Researcher: This site mixes greasy side chains with charged ones and exposed backbone, so a binder has to cover the former without stranding the polar groups. The target is an AMP-binding enzyme C-terminal domain-containing protein from rosids, and the binder is a nanobody, numbered sequentially along its chain.

Target: MSSLYHVPPAELEALLLNHPDILDAAVIPFPDKEAGQCPMAYISRKPESDLSQKQVINFISEQVAPYKKIRKVAFIDSIPKTPSGKILRKDLIKLASSKL

Starting nanobody: QVQLVESGGGSVQAGGSLRLSCAASGRTDSLSMMAWFRQAPGKERENVAVIIIIGGPTYYAESVKGRFTISRDNAKNTVYLQMNSLKPEDTAVYYCAASSVISLEPTDPSKYDYWGQGTQVTVSS

Structure prediction before any mutation:
């Protein structure tokens, strides 16, 4: 727990959704050696988009302070949500964590 | 496009070990999950193990937990399946599979876009 910065997921999610090829987005904390945690995004893309992970990272990095930069992107077929539309962040965190 | 080539299959006595390899080539930097599936004669293809590329979490079919290990060599773009304590019921053609998109149903073969040709594993009693 060495991170000195908290980045609200909703702020980054709203910025990501401005991209025309991003249908849905969810941001979770991801372990980082230097910062303790950094933002990671799961992205659901339009079906025919060739949007890359690098392009997503660059898109958001131009709009935020350095500590808010997203360092990891994964594409996912759908963002897991409750019936009321709430993002199931615990499920996404489990997908990003090692398990042996 | 991505191509997957399996190797390491063969015949072994029950209790033995084999290590399968899956070499990925082409646009491998886009891959997000990889898996091993198997198909025995007269049965449907079933998931054996999954690895999620980001973060590295792994998933195993209940029938192989504790005996099989999926792992990845990032430098070689290669995924392995270490199979220990093999049983005759492990006899099957083993397939490597990959996707550029993570799925919440990673054991479903329809979620994988790329497949190898398969390698035969035969375990005799």
């Amino acid at each position: 727990m060495s991170s000195l910065y908290h980045v609200p997921p909703a702020e980054l999610e709203a910025l990501l959704l401005n991209h025309p090829d991003i249908l849905d987005a969810a941001v979770i904390p991801f372990p980082d050696k230097e910062a303790g945690q950094c933002p990671m995004a799961y992205i659901s893309r339009k079906p025919e988009s060739d949007l890359s992970q690098k392009q997503v990272i660059n898109f958001i990095s131009e709009q935020v302070a350095p500590y808010k930069k997203i360092r990891k992107v994964a594409f996912i077929d759908s963002i897991p949500k409750t019936p009321s539309g709430k993002i199931l962040r615990k499920d996404l965190i489990k997908l990003a964590s090692s398990k042996l | 496009q991505v191509q997957l080539v399996e190797s390491g299959g063969g015949s072994v006595q029950a209790g033995g070990s084999l290590r399968l390899s899956c070499a990925a080539s082409g646009r491998t930097d886009s891959l997000s999950m990889m898996a091993w599936f198997r198909q025995a004669p007269g049965k449907e293809r079933e998931n054996v193990a999954v690895i999620i590329i980001i973060g590295g979490p792994t998933y195993y079919a209940e029938s192989v937990k504790g005996r099989f290990t999926i792992s990845r060599d990032n430098a070689k773009n290669t995924v392995y399946l270490q199979m220990n304590s093999l049983k005759p019921e492990d006899t099957a053609v083993y397939y490597c599979a990959a996707s550029s998109v993570i799925s919440l149903e990673p054991t479903d073969p329809s979620k994988y876009d790329y497949w190898g040709q398969g390698t035969q594993v035969t375990v005799s009693s």

Modeller: All structures and binding outcomes here are computed predictions, and none has been measured. Each variant is compared with the reference, the best design so far.

Researcher: Take Ile54Val + Gly56Ala, in CDR2. Ile54 rests on the target's Met40, Lys72 and Ala74, while Gly56 grazes its Ser98.

Modeller: That scores below the reference. Val54 no longer reaches Ala74, Ala56 makes no steady contact, and the salt bridge from binder Lys111 to target Asp77 disappears. Shortening residue 54 may cost hydrophobic packing, though either mutation could be responsible.

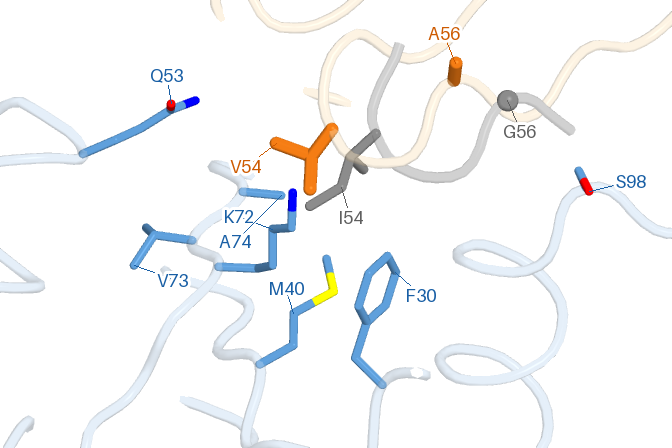
Ile54Val + Gly56Ala near target Met40, Lys72 and Ala74, with old side chains gray, new ones orange and target residues blue. Here and below, any dashes link polar atoms that lie close in one sampled model; a bond that most other predictions lack is treated as absent in the text.

Researcher: What about Gly55Lys + Pro57Leu + Ser103His? Gly55 brushes target Phe30 and residues 96 to 98, Pro57 lies against Leu95 and Ser97, and Ser103 in CDR3 hydrogen-bonds to Asp77.

Modeller: It scores far below. No reliable binding arrangement emerges, so contacts cannot explain the drop.

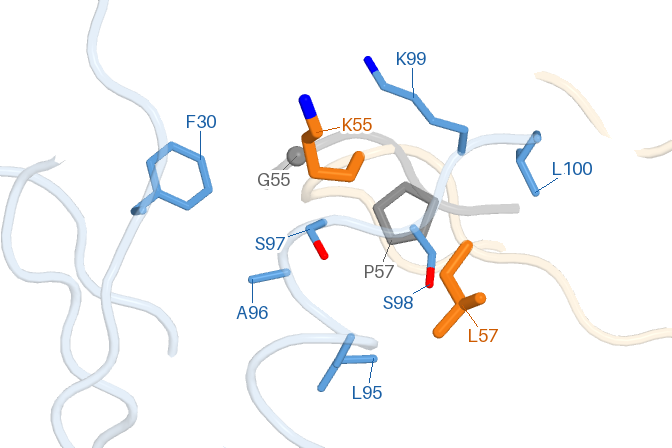
Gly55Lys and Pro57Leu beside target Phe30, Leu95 and Ser97.

Researcher: Pro57Asp + Lys111Tyr changes that same proline and the lysine paired with target Asp77.

Modeller: This also falls far below, without a dependable pose. Putting a carboxylate beside target Leu95 and removing a charge pair are both plausible costs.

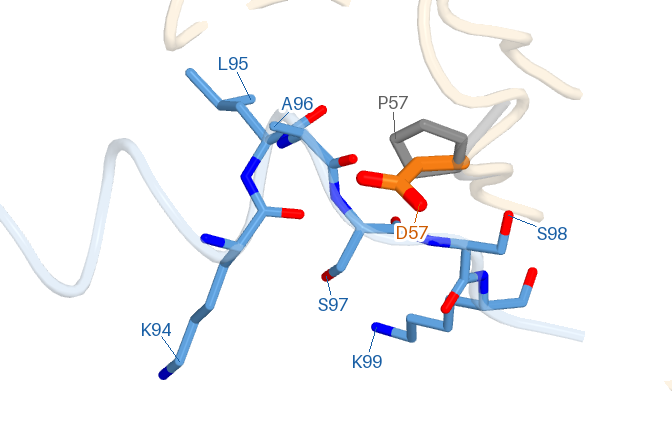
Pro57Asp near target Leu95 and Ser97, with the variant overlaid on the earlier design's pose.

Researcher: And Ser103Arg alone, replacing the hydroxyl that bonds to target Asp77?

Modeller: It scores below the reference. Arg103 forms a salt bridge with Asp77 and binder Ile102 gains Tyr42, but Lys111 loses its own bridge and Leu104 leaves target Pro80. Arginine seems to displace existing interactions as it makes its own.

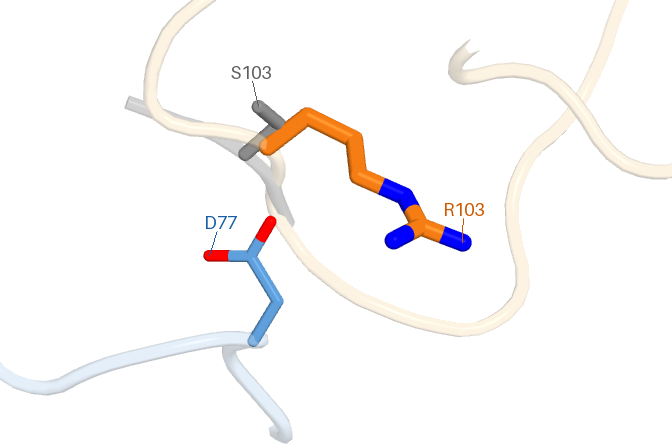
Ser103Arg beside target Asp77.

Researcher: How does Ile54Tyr + Leu104Phe fare? Ile54 covers the target's Met40 patch, and Leu104 sits on its Ile76 and Pro80.

Modeller: Far below, and the model cannot place the binder with confidence. One or both rings may be too bulky, but there are no contacts to check.

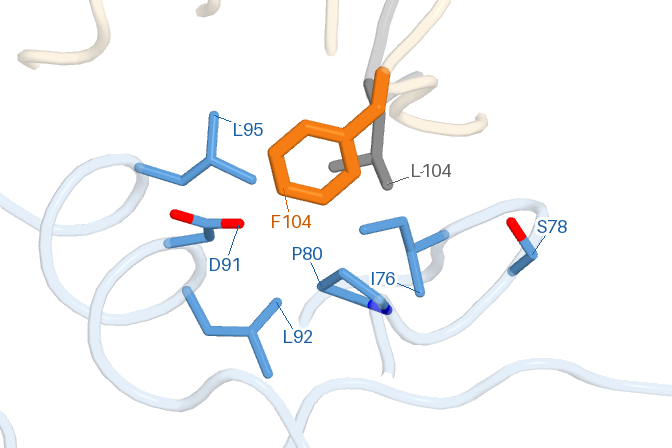
Leu104Phe near target Ile76, Pro80 and Leu95.

Researcher: Ile54Leu + Ser103His alters the contact with the Met40 patch and the hydrogen bond to Asp77.

Modeller: The two designs score about level. Leu54 gives up target Ala74 but adds Phe30, Tyr42 and Ala96, and His103 still bonds to Asp77. Lys111's salt bridge and Leu104's contact with Pro80 vanish, so gains and losses may cancel.

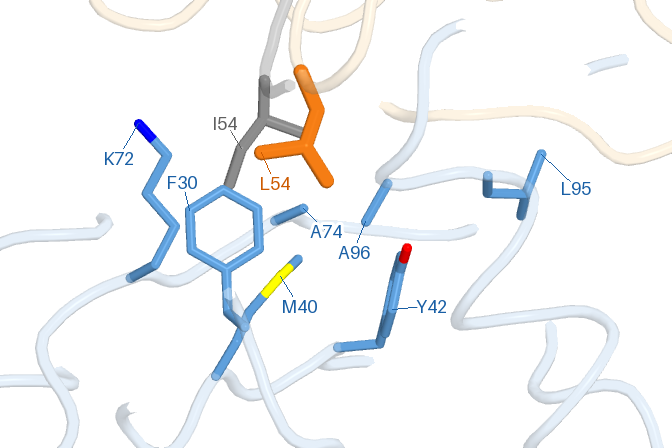
Ile54Leu among target Phe30, Met40, Tyr42 and Ala96.

Researcher: Ser30 in CDR1 has no steady contact with the target. What does Ser30Glu do?

Modeller: It scores above the reference and is carried forward. Glu30 lies against target Ser52. The longer side chain probably extends the interface to a polar edge that serine could not reach.

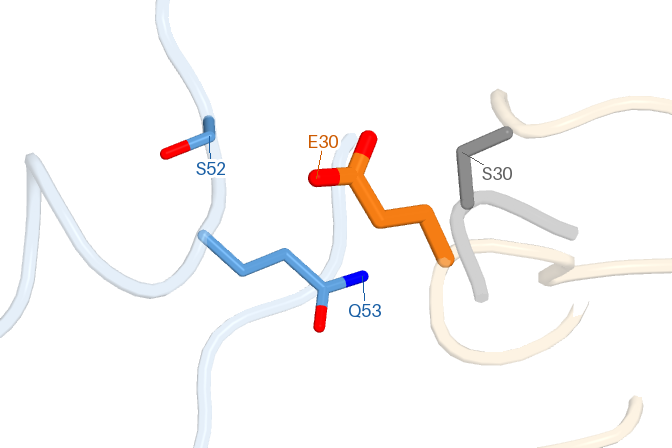
Ser30Glu beside target Ser52 and Gln53.

Researcher: Now Pro57Phe + Ile102Glu. Pro57 touches target Leu95 and Ser97. Ile102 leans on Ile76 and pairs backbone to backbone with Phe75 and Asp77.

Modeller: There is no real change, so the reference stays. Phe57 contacts Lys94, Leu95 and Ser98, while Glu102 hydrogen-bonds to Tyr42 and retains the backbone pairing. That pairing uses no side-chain atoms, which may explain why such a different residue is tolerated.

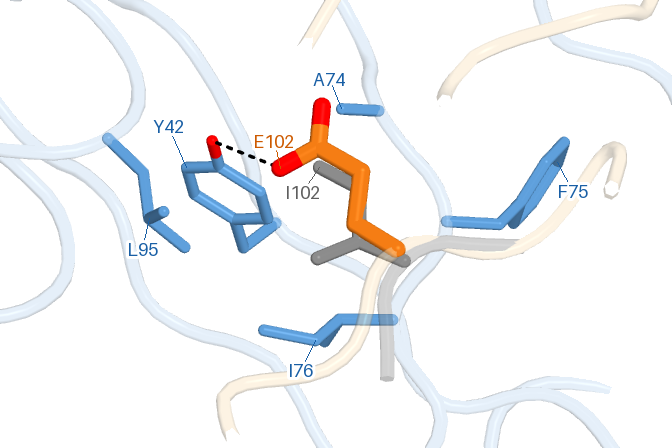
Ile102Glu near target Tyr42, Phe75 and Ile76.

Researcher: Consider Glu30Val + Leu104Phe. Glu30 touches target Ser52, and in this reference Leu104 meets Pro80 and bonds to Asp77 through its backbone.

Modeller: The pair lands far below. Val30 has no steady contact. Phe104 spreads over Ile76, Pro80, Asp91, Leu92 and Leu95 but loses the backbone bond, and binder Ile54 slips off Phe30. Broader packing apparently fails to repay these losses.

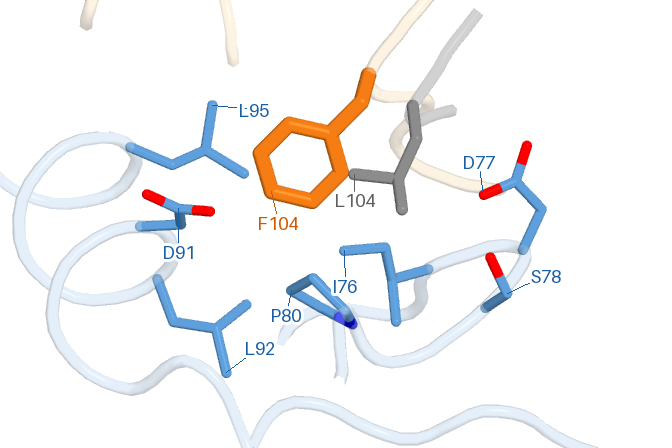
Leu104Phe among target Ile76, Pro80, Asp91, Leu92 and Leu95.

Researcher: What of Ser32Leu + Pro57His + Leu104Glu? Ser32 in CDR1 skims target Gln53 and Phe75, Pro57 touches Leu95 and Ser97, and Leu104 meets Asp77 and Pro80.

Modeller: It scores below. Leu32 settles on Ala74 and Phe75, and His57 bonds to the backbone of Lys94 and Ser97. Glu104 keeps the backbone bond but abandons Pro80. Trading that greasy contact for an acid near Asp77 may hurt, though the mutations cannot be separated.

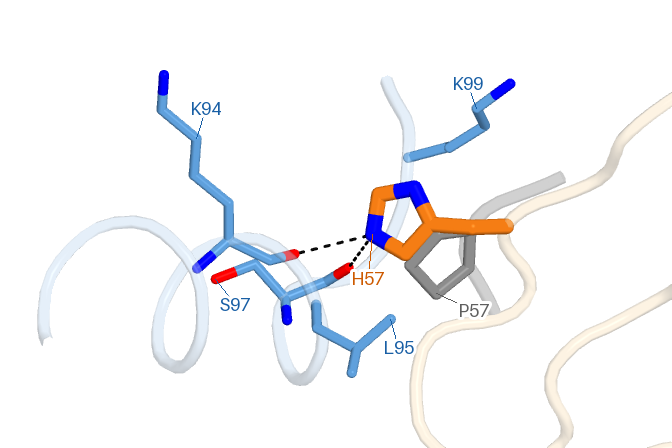
Pro57His beside target Lys94, Leu95, Ser97 and Lys99.

Researcher: Ser32Trp + Ser100Trp replaces two lightly engaged serines, one by target Gln53 and Phe75, the other in CDR3 by Arg45 and Phe75.

Modeller: That ends up far below. Trp32 lies on Gln53 and Ala74, Trp100 still hardly engages, and binder Pro57 loses Ser97. The rings may disturb the fit while burying little.

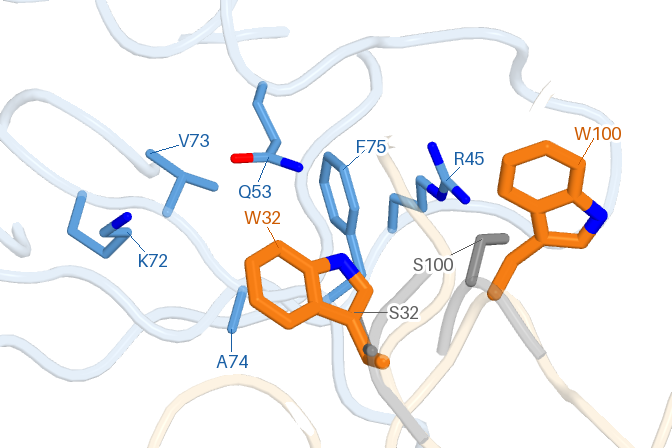
Ser32Trp and Ser100Trp near target Arg45, Gln53, Ala74 and Phe75.

Researcher: And Ser32Gly + Ser110Asn? Ser32 grazes target Gln53 and Phe75, while Ser110 in CDR3 touches nothing steadily.

Modeller: This scores above and becomes the reference. Neither new residue holds a target contact, although binder Ile52 gains Leu95. The loops may settle differently, but the contacts do not really explain the gain.

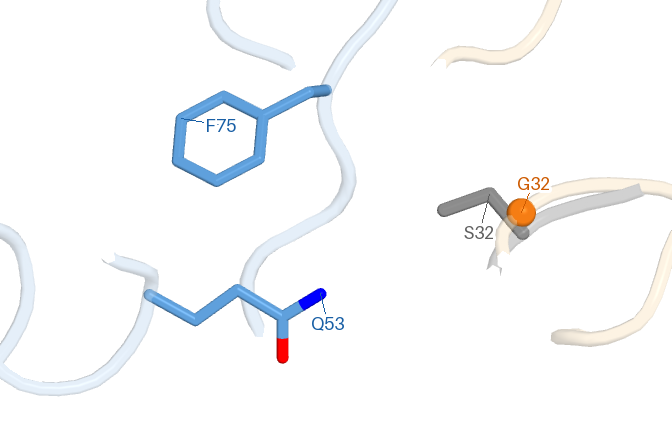
Ser32Gly near target Gln53 and Phe75.

Researcher: Val101 in CDR3 lies along target Phe75, Ile76 and Asp77. How does Val101Thr compare?

Modeller: It scores about the same and is not adopted. Thr101 loses Phe75, keeps the other contacts and hydrogen-bonds to Arg45. Threonine has nearly valine's shape, so this looks like an even exchange of packing for a polar bond.

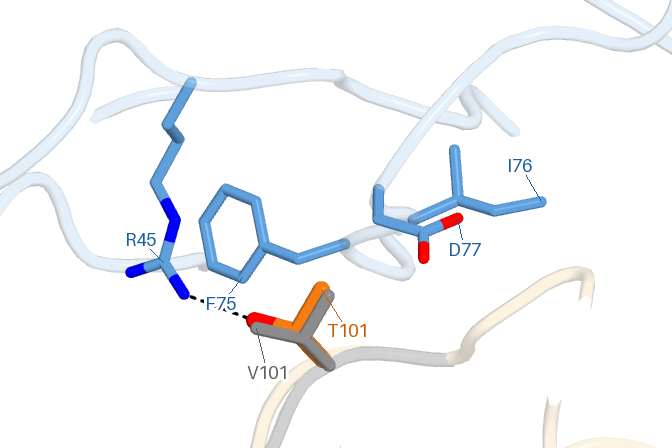
Val101Thr beside target Arg45, Phe75, Ile76 and Asp77.

Researcher: Take Glu30Asp + Pro57Asn + Asn110Ser. Glu30 now bonds to the backbone of target Gln53, Pro57 remains on Leu95 and Ser97, and Asn110 has no steady partner.

Modeller: Again level, leaving the reference in place. Asp30 keeps the Gln53 bond, Asn57 bonds to the backbone of Lys94, Leu95 and Ser97, and Ser110 stays unengaged. Binder Arg27 and Ser100 also gain hydrogen bonds. Such bonds may do little more than replace those made with water.

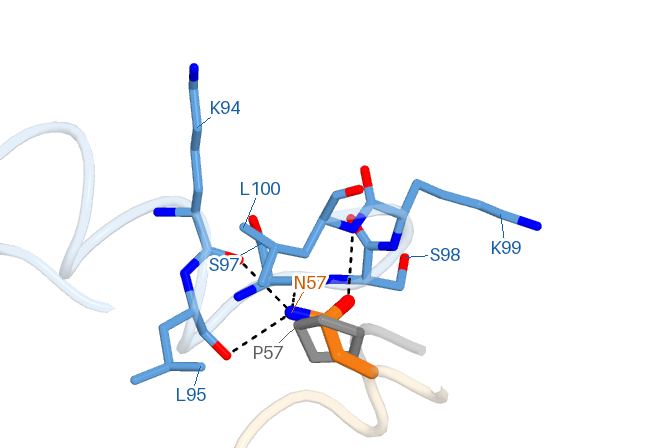
Pro57Asn beside target Lys94, Leu95 and Ser97.

Researcher: What about Gly55Ala + Val101Tyr + Leu104His? Gly55 pairs with the backbone of target Ser98, Val101 lies along residues 75 to 77, and Leu104 bonds to Asp77 while touching Ser78 and Pro80.

Modeller: It scores below. Ala55 touches Ala96 and Ser97 but loses the backbone pairing, and Tyr101 keeps valine's partners. His104 bonds to Ser78 instead of Asp77, and Lys111's salt bridge goes. Weaker anchoring at Gly55's site or around Asp77 could account for it.

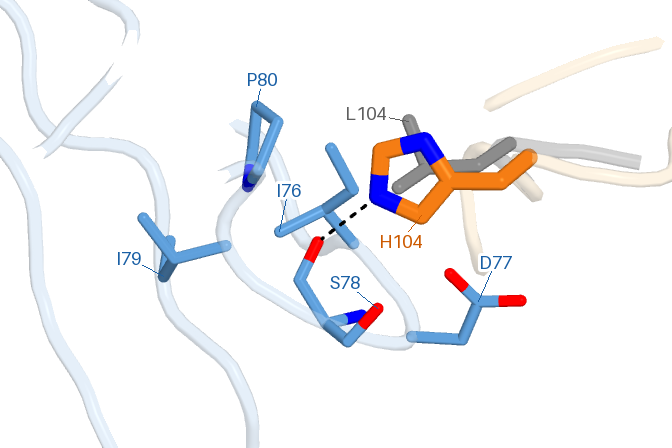
Leu104His beside target Asp77, Ser78 and Pro80.

Researcher: And Pro57Val + Val101Thr + Glu105Thr? Pro57 touches target Leu95 and Ser97, Val101 lies along residues 75 to 77, and Glu105 in CDR3 has no steady contact.

Modeller: This scores above the reference and is kept. Val57 rests on Leu95, binder Gly55 pairs with Leu95's backbone, Thr101 bonds to Arg45, and Thr105 stays unengaged. Since Val101Thr alone is neutral, the gain probably involves another mutation, perhaps through a reseated CDR2 or less negative charge.

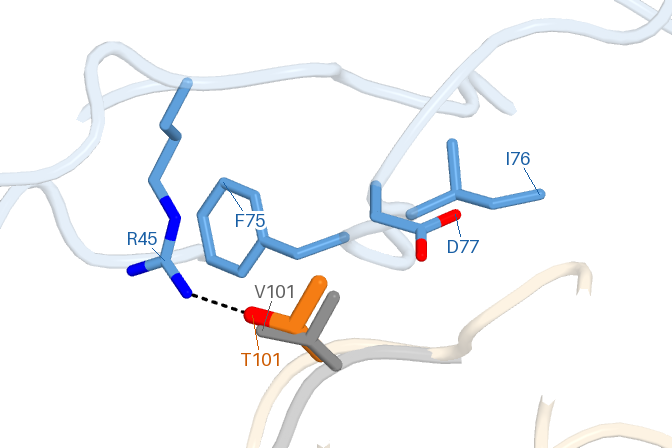
Val101Thr near target Arg45, Ile76 and Asp77.

Researcher: Which design is best overall?

Modeller: That one, carrying Ser30Glu + Ser32Gly + Pro57Val + Val101Thr + Glu105Thr + Ser110Asn. It scores far above the start, with a confidently predicted interface.

Final nanobody: QVQLVESGGGSVQAGGSLRLSCAASGRTDELGMMAWFRQAPGKERENVAVIIIIGGVTYYAESVKGRFTISRDNAKNTVYLQMNSLKPEDTAVYYCAASSTISLTPTDPNKYDYWGQGTQVTVSS

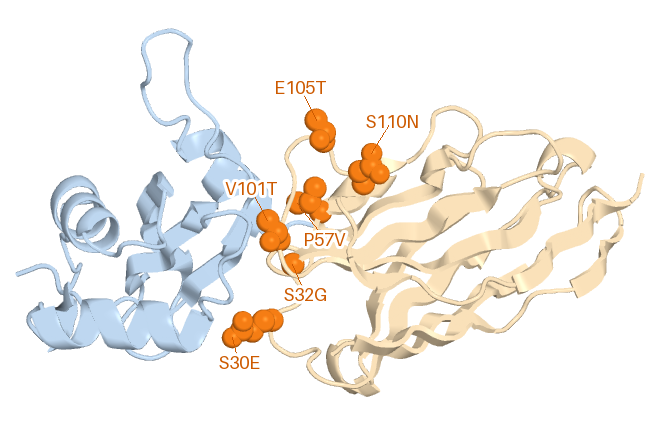
The final complex, with the target pale blue, the binder pale orange and side chains that differ from the start as orange spheres.

Researcher: So what does this target want from a binder?

Modeller: The predictions favor a CDR3 laid along the target's strand, with residue 102 pairing with the backbone of Phe75 and Asp77. Asp77 is the polar hub, held by Ser103, the backbone of Leu104 and the positive charge of Lys111. Leucine at 104 also covers Pro80, and valine or threonine suits 101.

In CDR2 they favor medium aliphatic side chains: isoleucine or perhaps leucine at 54 against Phe30, Met40 and Lys72, and Ile52 and Val57 against Leu95, with glycine at 55 pairing with the target's backbone. In CDR1, an acidic residue at 30 reaches Ser52 and Gln53, and a small one at 32 appears preferable.

They disfavor arginine at 103. Variants that replace Gly55 or Leu104, put tyrosine at 54 or add bulk at 32 and 100 also score below, though always with several mutations together. Extra contacts alone are a poor guide to predicted binding, especially when they displace existing ones.